Reading a Mixed Surface: Nanobody Substitutions Against RaiA

A protein surface that is greasy in one spot and charged in the next poses an awkward problem for a binder. Oily side chains want oily neighbors, while acids want a positive charge or a hydrogen bond, and here both demands fall within a few residues of each other. The target is RaiA, the ribosome-associated translation inhibitor, from a Chlorobiota bacterium; the sequence used may be only one domain of it. The binder is a nanobody. Nothing here was measured: the structures and the effects on binding are all computational predictions.

Target, RaiA: MKFTITARHFKAWLELQDTLELKAIQFSKAHPHVTSTEVVLSEEHNKEVEFIVHVNHHVLNSKDSGHDFDKAIHAATDKMMAQLRKLREKQSDYRRM

Starting nanobody: EVQLVESGGGLVQAGGSLGLSCSASGLAVSDFINGWYRQAPGKQREFVARIGLLGLTAYADTVKGRFTISRDNAKNTVYLQMNSLKPEDTAVYYCSSDYRGIVTYWGQGTLVTVSS

Modelled complex:
Amino acid sequence: MKFTITARHFKAWLELQDTLELKAIQFSKAHPHVTSTEVVLSEEHNKEVEFIVHVNHHVLNSKDSGHDFDKAIHAATDKMMAQLRKLREKQSDYRRM
Amino acid sequence: EVQLVESGGGLVQAGGSLGLSCSASGLAVSDFINGWYRQAPGKQREFVARIGLLGLTAYADTVKGRFTISRDNAKNTVYLQMNSLKPEDTAVYYCSSDYRGIVTYWGQGTLVTVSS
Repeated sequence: MKFTITARHFKAWLELQDTLELKAIQFSKAHPHVTSTEVVLSEEHNKEVEFIVHVNHHVLNSKDSGHDFDKAIHAATDKMMAQLRKLREKQSDYRRM
Repeated sequence: EVQLVESGGGLVQAGGSLGLSCSASGLAVSDFINGWYRQAPGKQREFVARIGLLGLTAYADTVKGRFTISRDNAKNTVYLQMNSLKPEDTAVYYCSSDYRGIVTYWGQGTLVTVSS
């Protein structure tokens, strides 16, 4: 799985990068066909996190913001996990009748 | 038992190149964030480079563009390629393996001396 972080106009510190890497791993475990995770970070107004996840021919996006990156990451992660689970359930429903 | 063993240190002229290796046993480097740190005499240990679980690399500003960290999971080994070496790169270089900020393993270090 390809993984990238883009921090707009600041340098993402190492602990932040480590946290985001663990979230990318979590996404790849939620769906077997995740091919890449891109993270875009901004702190110009609020701390903002966007996840862009490629799953086969699908591109999933989640974005959230907060007063700190930990809260923004948590919220954006929950949104992405919900999308990944829903996509996987649709694939599982195909084999049920 | 976990062991990290650095090799490849030595004496090199300024402008030269040197490759360091860190062989791991007792852990799989792919499960850890792997890094290189250095300590010059009388100074604090400083960050040099790291490679994350998914291969994302980061470098200290003083070595960016000159040093490259890499990892070979099949050989259970982490590398630091050092190019365009300067006398200020003279230090003992340590490799590290960090498990989620909970525990960090360190090697014994290898001395790199860069002469002018």

Residues are numbered sequentially along each chain shown. On the target, the site combines the apolar residues M1, F3, I5, L14, L22, A24 and I25 with the acids D18 and E21, plus Q17 and the basic K11. On the nanobody, CDR2 covers much of it. L54 and L56 sit on the apolar part, L53 lies by E21 and I25, and R50 pairs with D18. Nearby, I33 in CDR1 packs against D18 and framework F47 against L14. Framework D61 forms a salt bridge with K11, although K64 places a like charge close to that same lysine. This design is the first baseline.

What happens if L53, in CDR2, becomes arginine? L53R has a negative predicted effect, and the baseline stays. L53 packs against the target's E21 and I25, and its backbone hydrogen-bonds to E21. In the variant, R53 has no reliably predicted position. E21 might welcome a positive charge, but arginine is probably a poor substitute for leucine beside the apolar I25.

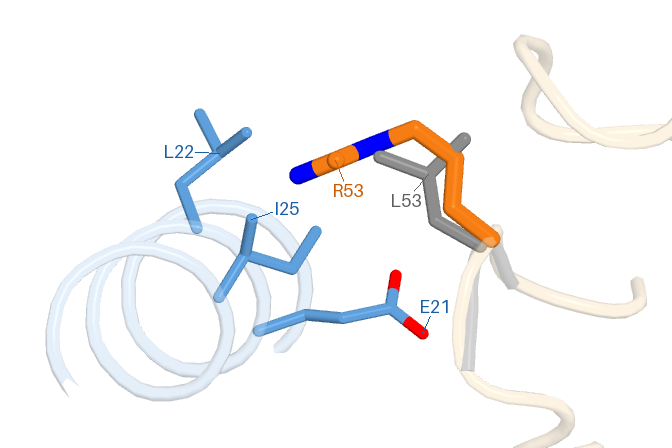
Close-up of L53R laid onto the earlier design's pose, with the old side chain in gray, the new one in orange, and target residues E21, L22 and I25 in blue. These views use one predicted model apiece and draw its polar contacts as dashes; the text counts only contacts that most of the models share.

Can two CDR2 leucines be exchanged together, as in L54F + L56P? Predicted affinity decreases, so neither substitution is kept. L54 touches the target's M1, F3, E21 and I25 and makes a backbone hydrogen bond to E21; L56 packs on F3, I5 and Q17. Neither F54 nor P56 is placed with confidence. Proline is smaller than leucine and may cover less of the apolar surface, but the pair cannot show which change does the harm.

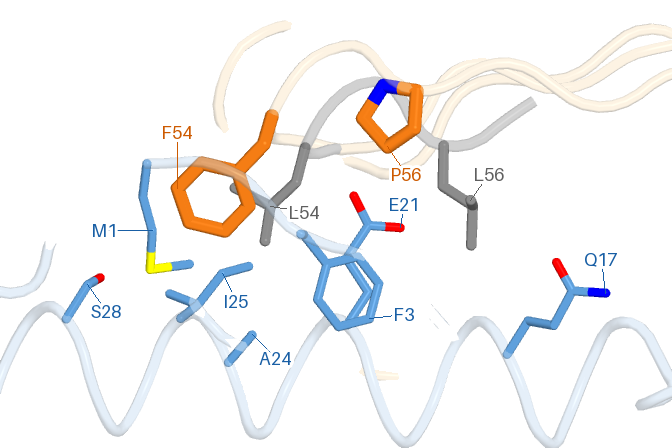
Close-up of L54F + L56P, with target residues M1, F3, Q17, E21, A24, I25 and S28.

Does R50, also in CDR2, need its charge? The test is R50S, and it brings a predicted loss; the baseline is unchanged. R50 packs against the target's L14 and forms a salt bridge with D18, whereas S50 has no dependable modelled contacts. The likely reason is simple: serine is short and uncharged, so it cannot replace a salt bridge to an acid.

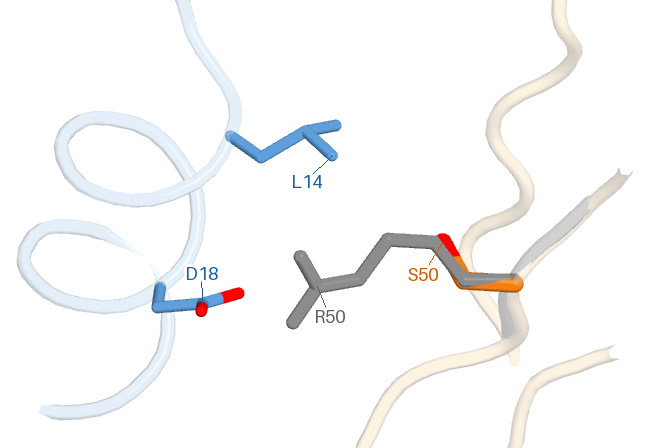
Close-up of R50S laid onto the earlier design's pose, with target residues L14 and D18.

How does the site respond to a much larger side chain at position 54? With L54W, the predicted effect is negative, and leucine remains. In the baseline, L54 packs among M1, F3, E21 and I25 of the target, with its backbone bonded to E21. The model is unsure where W54 goes. Tryptophan is apolar enough for these neighbors, so its bulk is the more plausible difficulty.

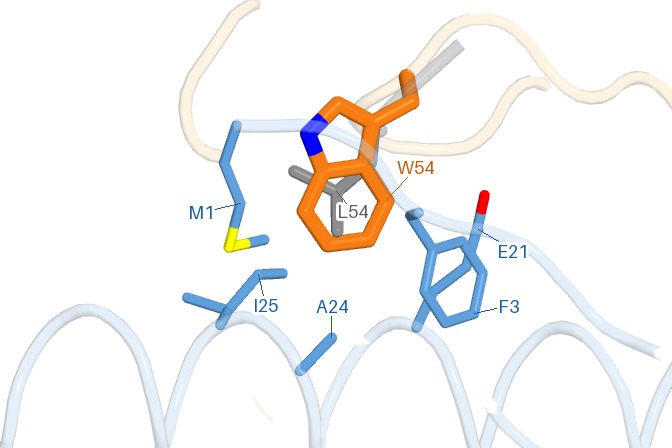
Close-up of L54W, with target residues M1, F3, E21, A24 and I25.

And a much smaller one at position 56? L56A lowers predicted affinity, and the baseline carries on as before. L56 rests on the target's F3, I5 and Q17, contacts that cannot be assigned with confidence to A56. Alanine is still apolar but offers far less surface, which probably leaves F3 and I5 poorly covered.

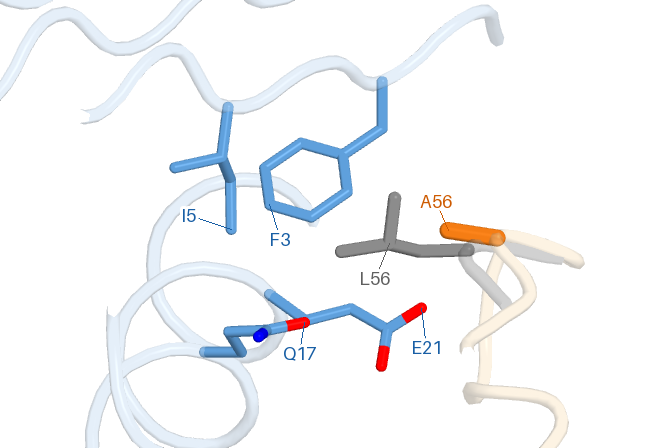
Close-up of L56A, with target residues F3, I5, Q17 and E21.

What if both changes in CDR2 are conservative, as in R50K + L54I? This variant, too, shows a predicted loss, and neither substitution is adopted. R50 had its salt bridge to the target's D18 and its packing on L14; L54 had its apolar neighbors and the backbone bond to E21. Neither K50 nor I54 settles into a trustworthy position. Charge and oiliness are both preserved, so those broad properties do not explain the result, and the two effects cannot be separated.

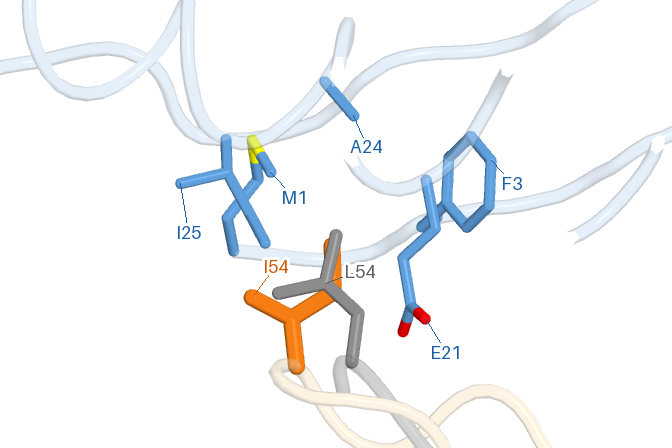
Close-up of L54I from the R50K + L54I variant, with target residues M1, F3, E21, A24 and I25.

What does CDR3 contribute if R100 becomes tyrosine? R100Y gives a large predicted gain and becomes the new baseline. R100 has no steady contact with the target, while Y100 packs on D18 and L22 and hydrogen-bonds to E21. R50 also gains a side-chain hydrogen bond to the backbone of L14, although I33 loses its packing on D18. Tyrosine plausibly suits this mixed spot because it has both an aromatic ring and a polar hydroxyl.

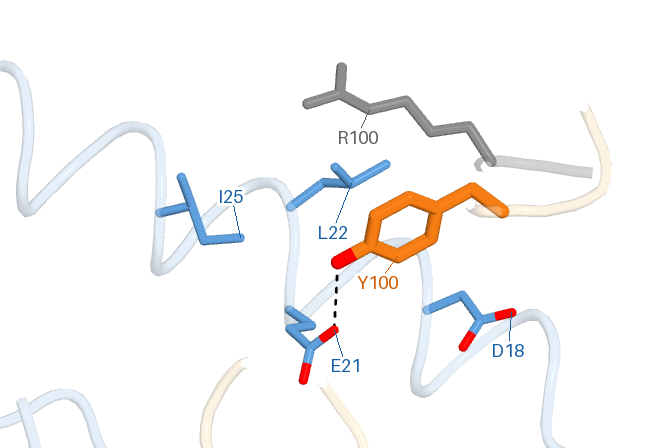
Close-up of R100Y, with target residues D18, E21, L22 and I25.

Is an oily side chain enough at position 100? Y100L says otherwise, with a large predicted loss, and Y100 stays. The tyrosine's packing on the target's D18 and L22 and its hydrogen bond to E21 have no confident counterpart from L100. Leucine could suit L22, but it has no polar group to offer E21, which may be part of the cost.

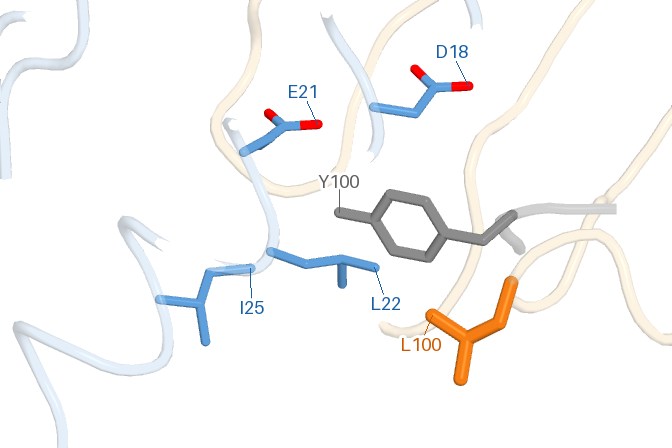
Close-up of Y100L, with target residues D18, E21, L22 and I25.

How about opposite charges in two loops, G52R + Y100D? Predicted affinity decreases sharply, and the baseline does not change. G52, in CDR2, only grazes the target's E21, while Y100 contacts D18, E21 and L22. Neither replacement has a clear place in the model. An aspartate facing D18 and E21 would probably be repelled, but with R52 arriving at the same time, the loss cannot be pinned on D100 alone.

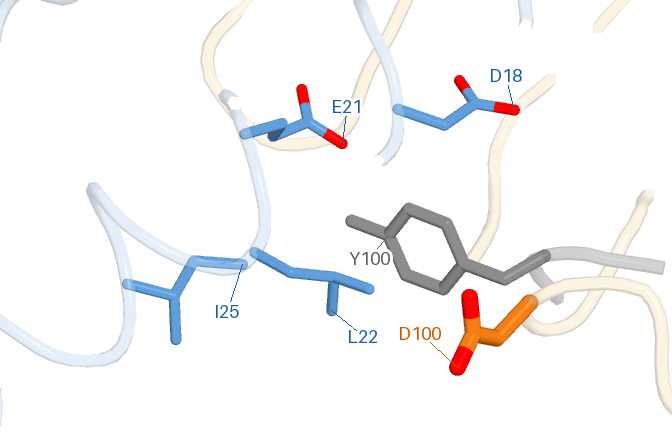
Close-up of Y100D from the G52R + Y100D variant, laid onto the earlier design's pose, with target residues D18, E21, L22 and I25.

Can CDR2 take L56I + Y59A? The predicted effect is strongly negative, so both original residues remain. L56 packs on the target's F3, I5 and Q17, while Y59 makes only slight contact with K11. Neither I56 nor A59 is modelled with certainty. Isoleucine is as oily as leucine, so a loss of apolar character does not explain the result, and the role of each substitution stays open.

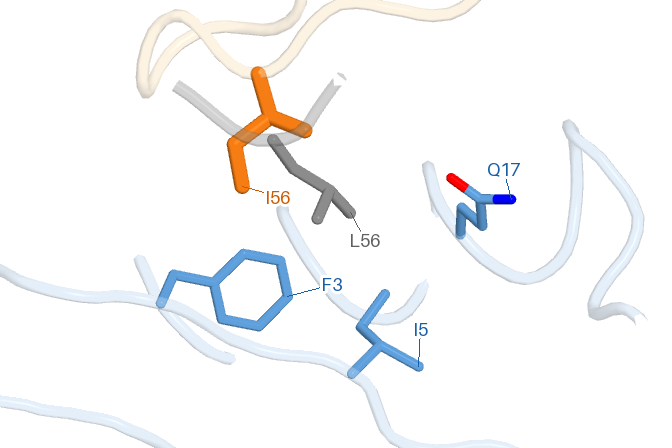
Close-up of L56I from the L56I + Y59A variant, with target residues F3, I5 and Q17.

Would a large aromatic at position 53 gain more surface? L53W does, yet it brings a large predicted loss and is not kept. In the current baseline, L53 contributes a backbone hydrogen bond to the target's E21. W53 keeps that bond and adds packing on E21, L22 and I25. Meanwhile, Y100 loses its packing on D18 and its hydrogen bond to E21, and R50 loses its bond to the backbone of L14. The bulky newcomer may be disturbing its better-placed neighbors.

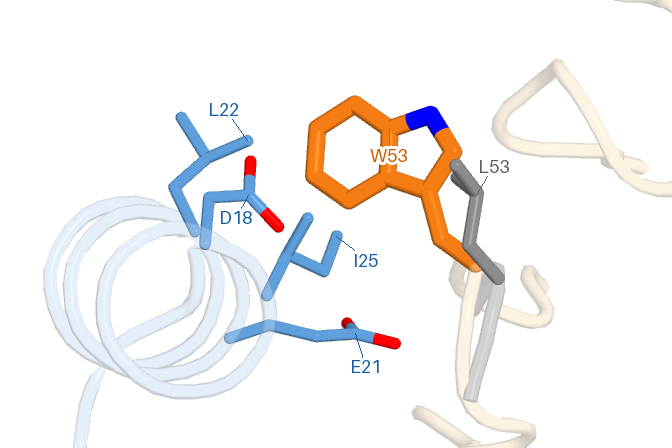
Close-up of L53W, with target residues D18, E21, L22 and I25.

Could an aromatic do the work of R50? In R50Y, predicted affinity falls by a large margin, and the arginine stays. R50 now has three roles at the interface: a hydrogen bond to the backbone of the target's L14, packing on L14, and a salt bridge with D18. Y50 has no well-defined pose. Tyrosine can pack and hydrogen-bond, but it normally carries no positive charge, a likely handicap opposite D18.

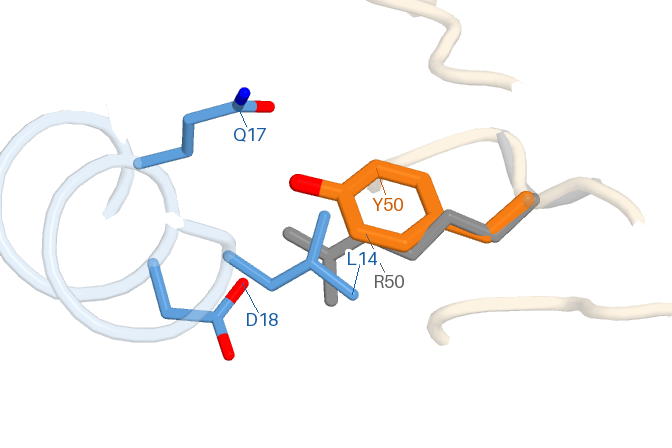
Close-up of R50Y laid onto the earlier design's pose, with target residues L14, Q17 and D18.

Does the shape of a small apolar residue matter in CDR1? For I33L, the predicted effect is negative, though less severe than for R50Y, and I33 is retained. Both the isoleucine and the leucine make only marginal contact with the target's D18 and E21. The contacts therefore do not explain the drop.

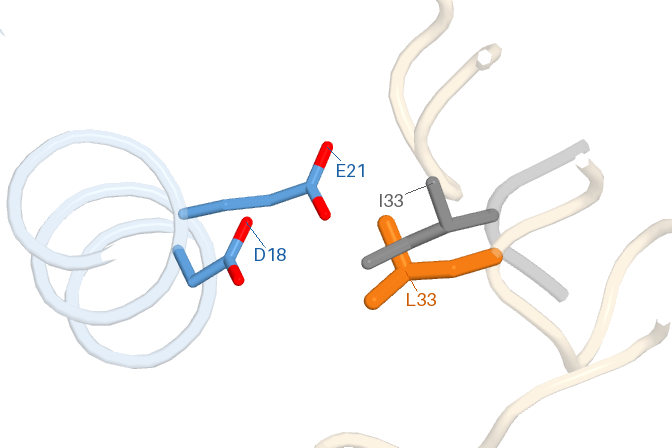
Close-up of I33L, with target residues D18 and E21.

Can a polar side chain without a ring stand in for Y100? Y100Q results in a large predicted loss, leaving the baseline as it was. Q100 still packs on the target's L22, but the packing on D18 and the hydrogen bond to E21 are gone. I33 regains packing on D18, while R50 loses its bond to the backbone of L14. Polarity alone seems insufficient here, perhaps because glutamine lacks the aromatic surface.

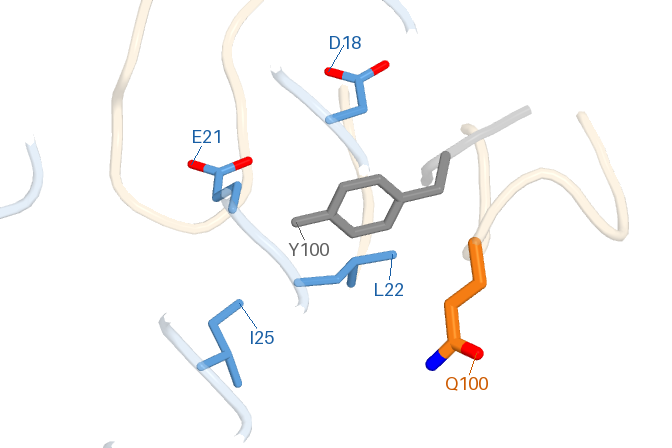
Close-up of Y100Q, with target residues D18, E21, L22 and I25.

What if R50K is combined with the removal of a side chain, as in R50K + L54G? Predicted affinity drops steeply, and neither change is carried forward. R50 had its bonds to the target's L14 and D18, and L54 its packing on M1, F3, E21 and I25. The model supports no firm contacts for K50 or G54. Glycine has no side chain to cover the apolar residues, a probable contributor, though the lysine may also matter.

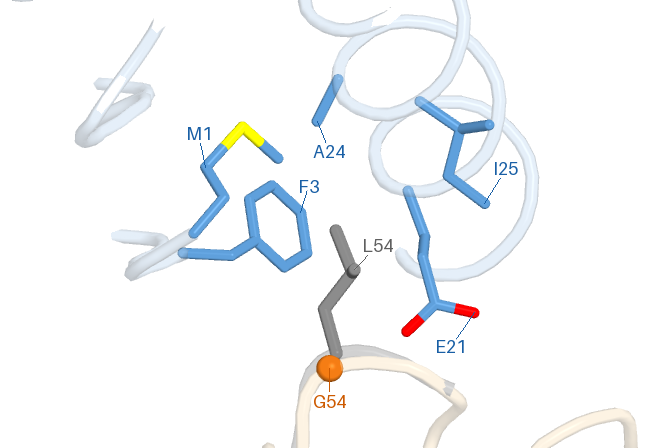
Close-up of L54G from the R50K + L54G variant, laid onto the earlier design's pose, with target residues M1, F3, E21, A24 and I25.

Is a lone hydroxyl sufficient at position 100? Y100S tests this, and the predicted loss is large; tyrosine holds its place. Where Y100 packs on the target's D18 and L22 and bonds to E21, S100 has no reliable position. Serine keeps a hydroxyl but none of the ring, so it probably has too little reach and surface.

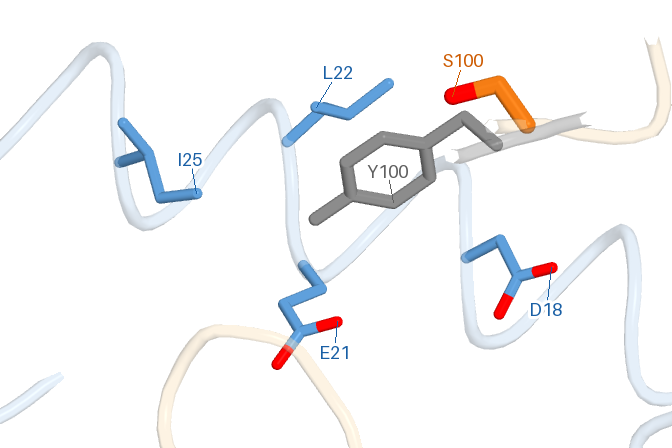
Close-up of Y100S, with target residues D18, E21, L22 and I25.

How does the interface fare with R50H + Y100L, one change in CDR2 and one in CDR3? The predicted effect is markedly negative, and the baseline stands. The substitutions replace R50, which contacts the target's L14 and D18, and Y100, which contacts D18, E21 and L22. Neither new side chain is confidently located. Histidine is a less dependable positive charge than arginine, but Y100L is already costly alone, so the share due to H50 is unknown.

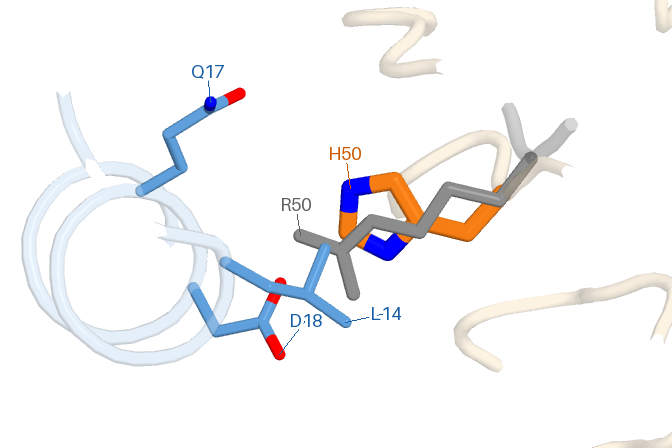
Close-up of R50H from the R50H + Y100L variant, with target residues L14, Q17 and D18.

Will position 56 accept a polar group? L56T causes a large predicted loss, and L56 is kept. The leucine's packing on the target's F3, I5 and Q17 is not confidently replaced by T56. Threonine is smaller and more polar, probably a weak match for F3 and I5.

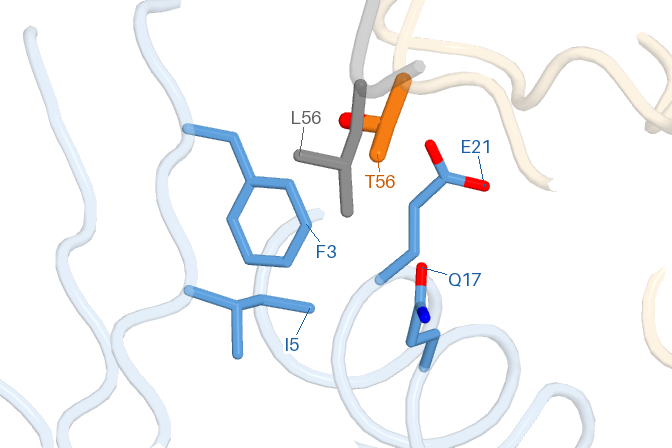
Close-up of L56T, with target residues F3, I5, Q17 and E21.

What do two small changes at the edges of CDR2, G52S + A58P, do? Together they yield a large predicted gain, and both are carried forward in a new baseline. G52 barely met the target's E21, but S52 hydrogen-bonds to it; A58 only brushed L14 and Q17, but P58 packs on L14. Y100 also gains packing on E21, while L56 gives up its packing on Q17. Serine's added polarity suits an acid, and proline's added apolar surface suits a leucine, but the shares of the two cannot be separated.

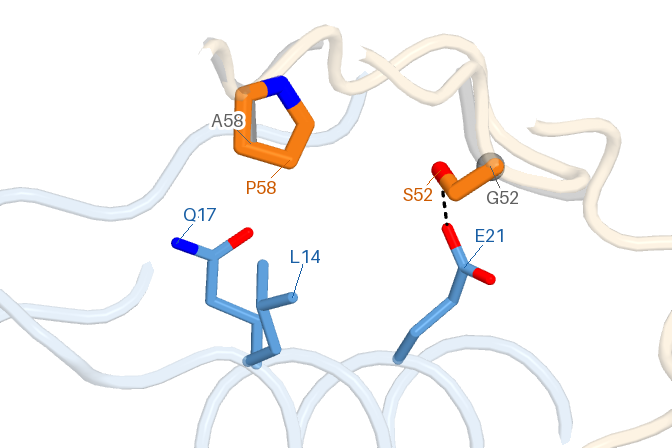
Close-up of G52S + A58P, with target residues L14, Q17 and E21.

The best design overall therefore carries R100Y, G52S and A58P, with a large predicted gain over the starting nanobody and a confidently modelled interface.

Best design: EVQLVESGGGLVQAGGSLGLSCSASGLAVSDFINGWYRQAPGKQREFVARISLLGLTPYADTVKGRFTISRDNAKNTVYLQMNSLKPEDTAVYYCSSDYYGIVTYWGQGTLVTVSS

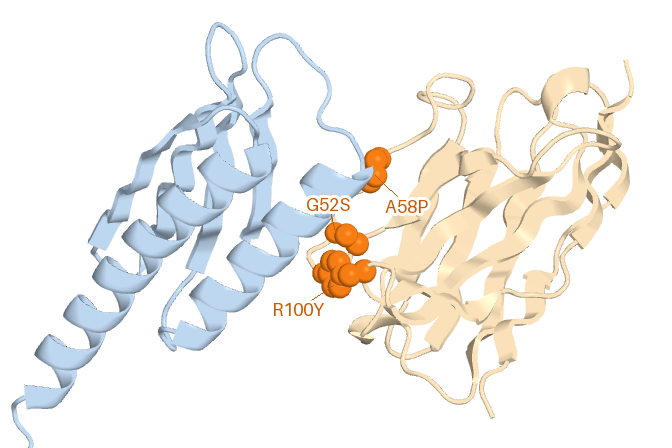
The whole final complex, with the target in pale blue, the binder in pale orange, and the side chains that differ from the start as orange spheres.

What does this target want from a binder? The predictions favor an aromatic residue with a polar group at position 100: tyrosine spans D18, E21 and L22, whereas leucine, glutamine and serine each fall well short. At position 50 they favor arginine, which pairs with D18 and holds L14. Serine and tyrosine lose there on their own, while lysine and histidine were seen only alongside other changes, so their verdicts are less certain.

Positions 54 and 56 call for leucine over the apolar patch formed by M1, F3, I5 and I25. Tryptophan at 54 and alanine or threonine at 56 are unfavorable alone; the other replacements came in pairs. Leucine also remains the better choice at 53, where arginine and tryptophan both lose, and extra packing is no benefit if it costs Y100 and R50 their contacts. I33 is best left alone, though the reason is unclear.

Serine at 52 and proline at 58 are favored as a pair, adding a polar contact to E21 and an apolar one to L14. F47 also packs on L14, and D61 pairs with K11, but neither was varied; nor was K64, whose like charge near K11 remains a possible weakness. The things to avoid are bulk that displaces good neighbors, short or polar side chains over the apolar patch, and the loss of positive charge opposite D18.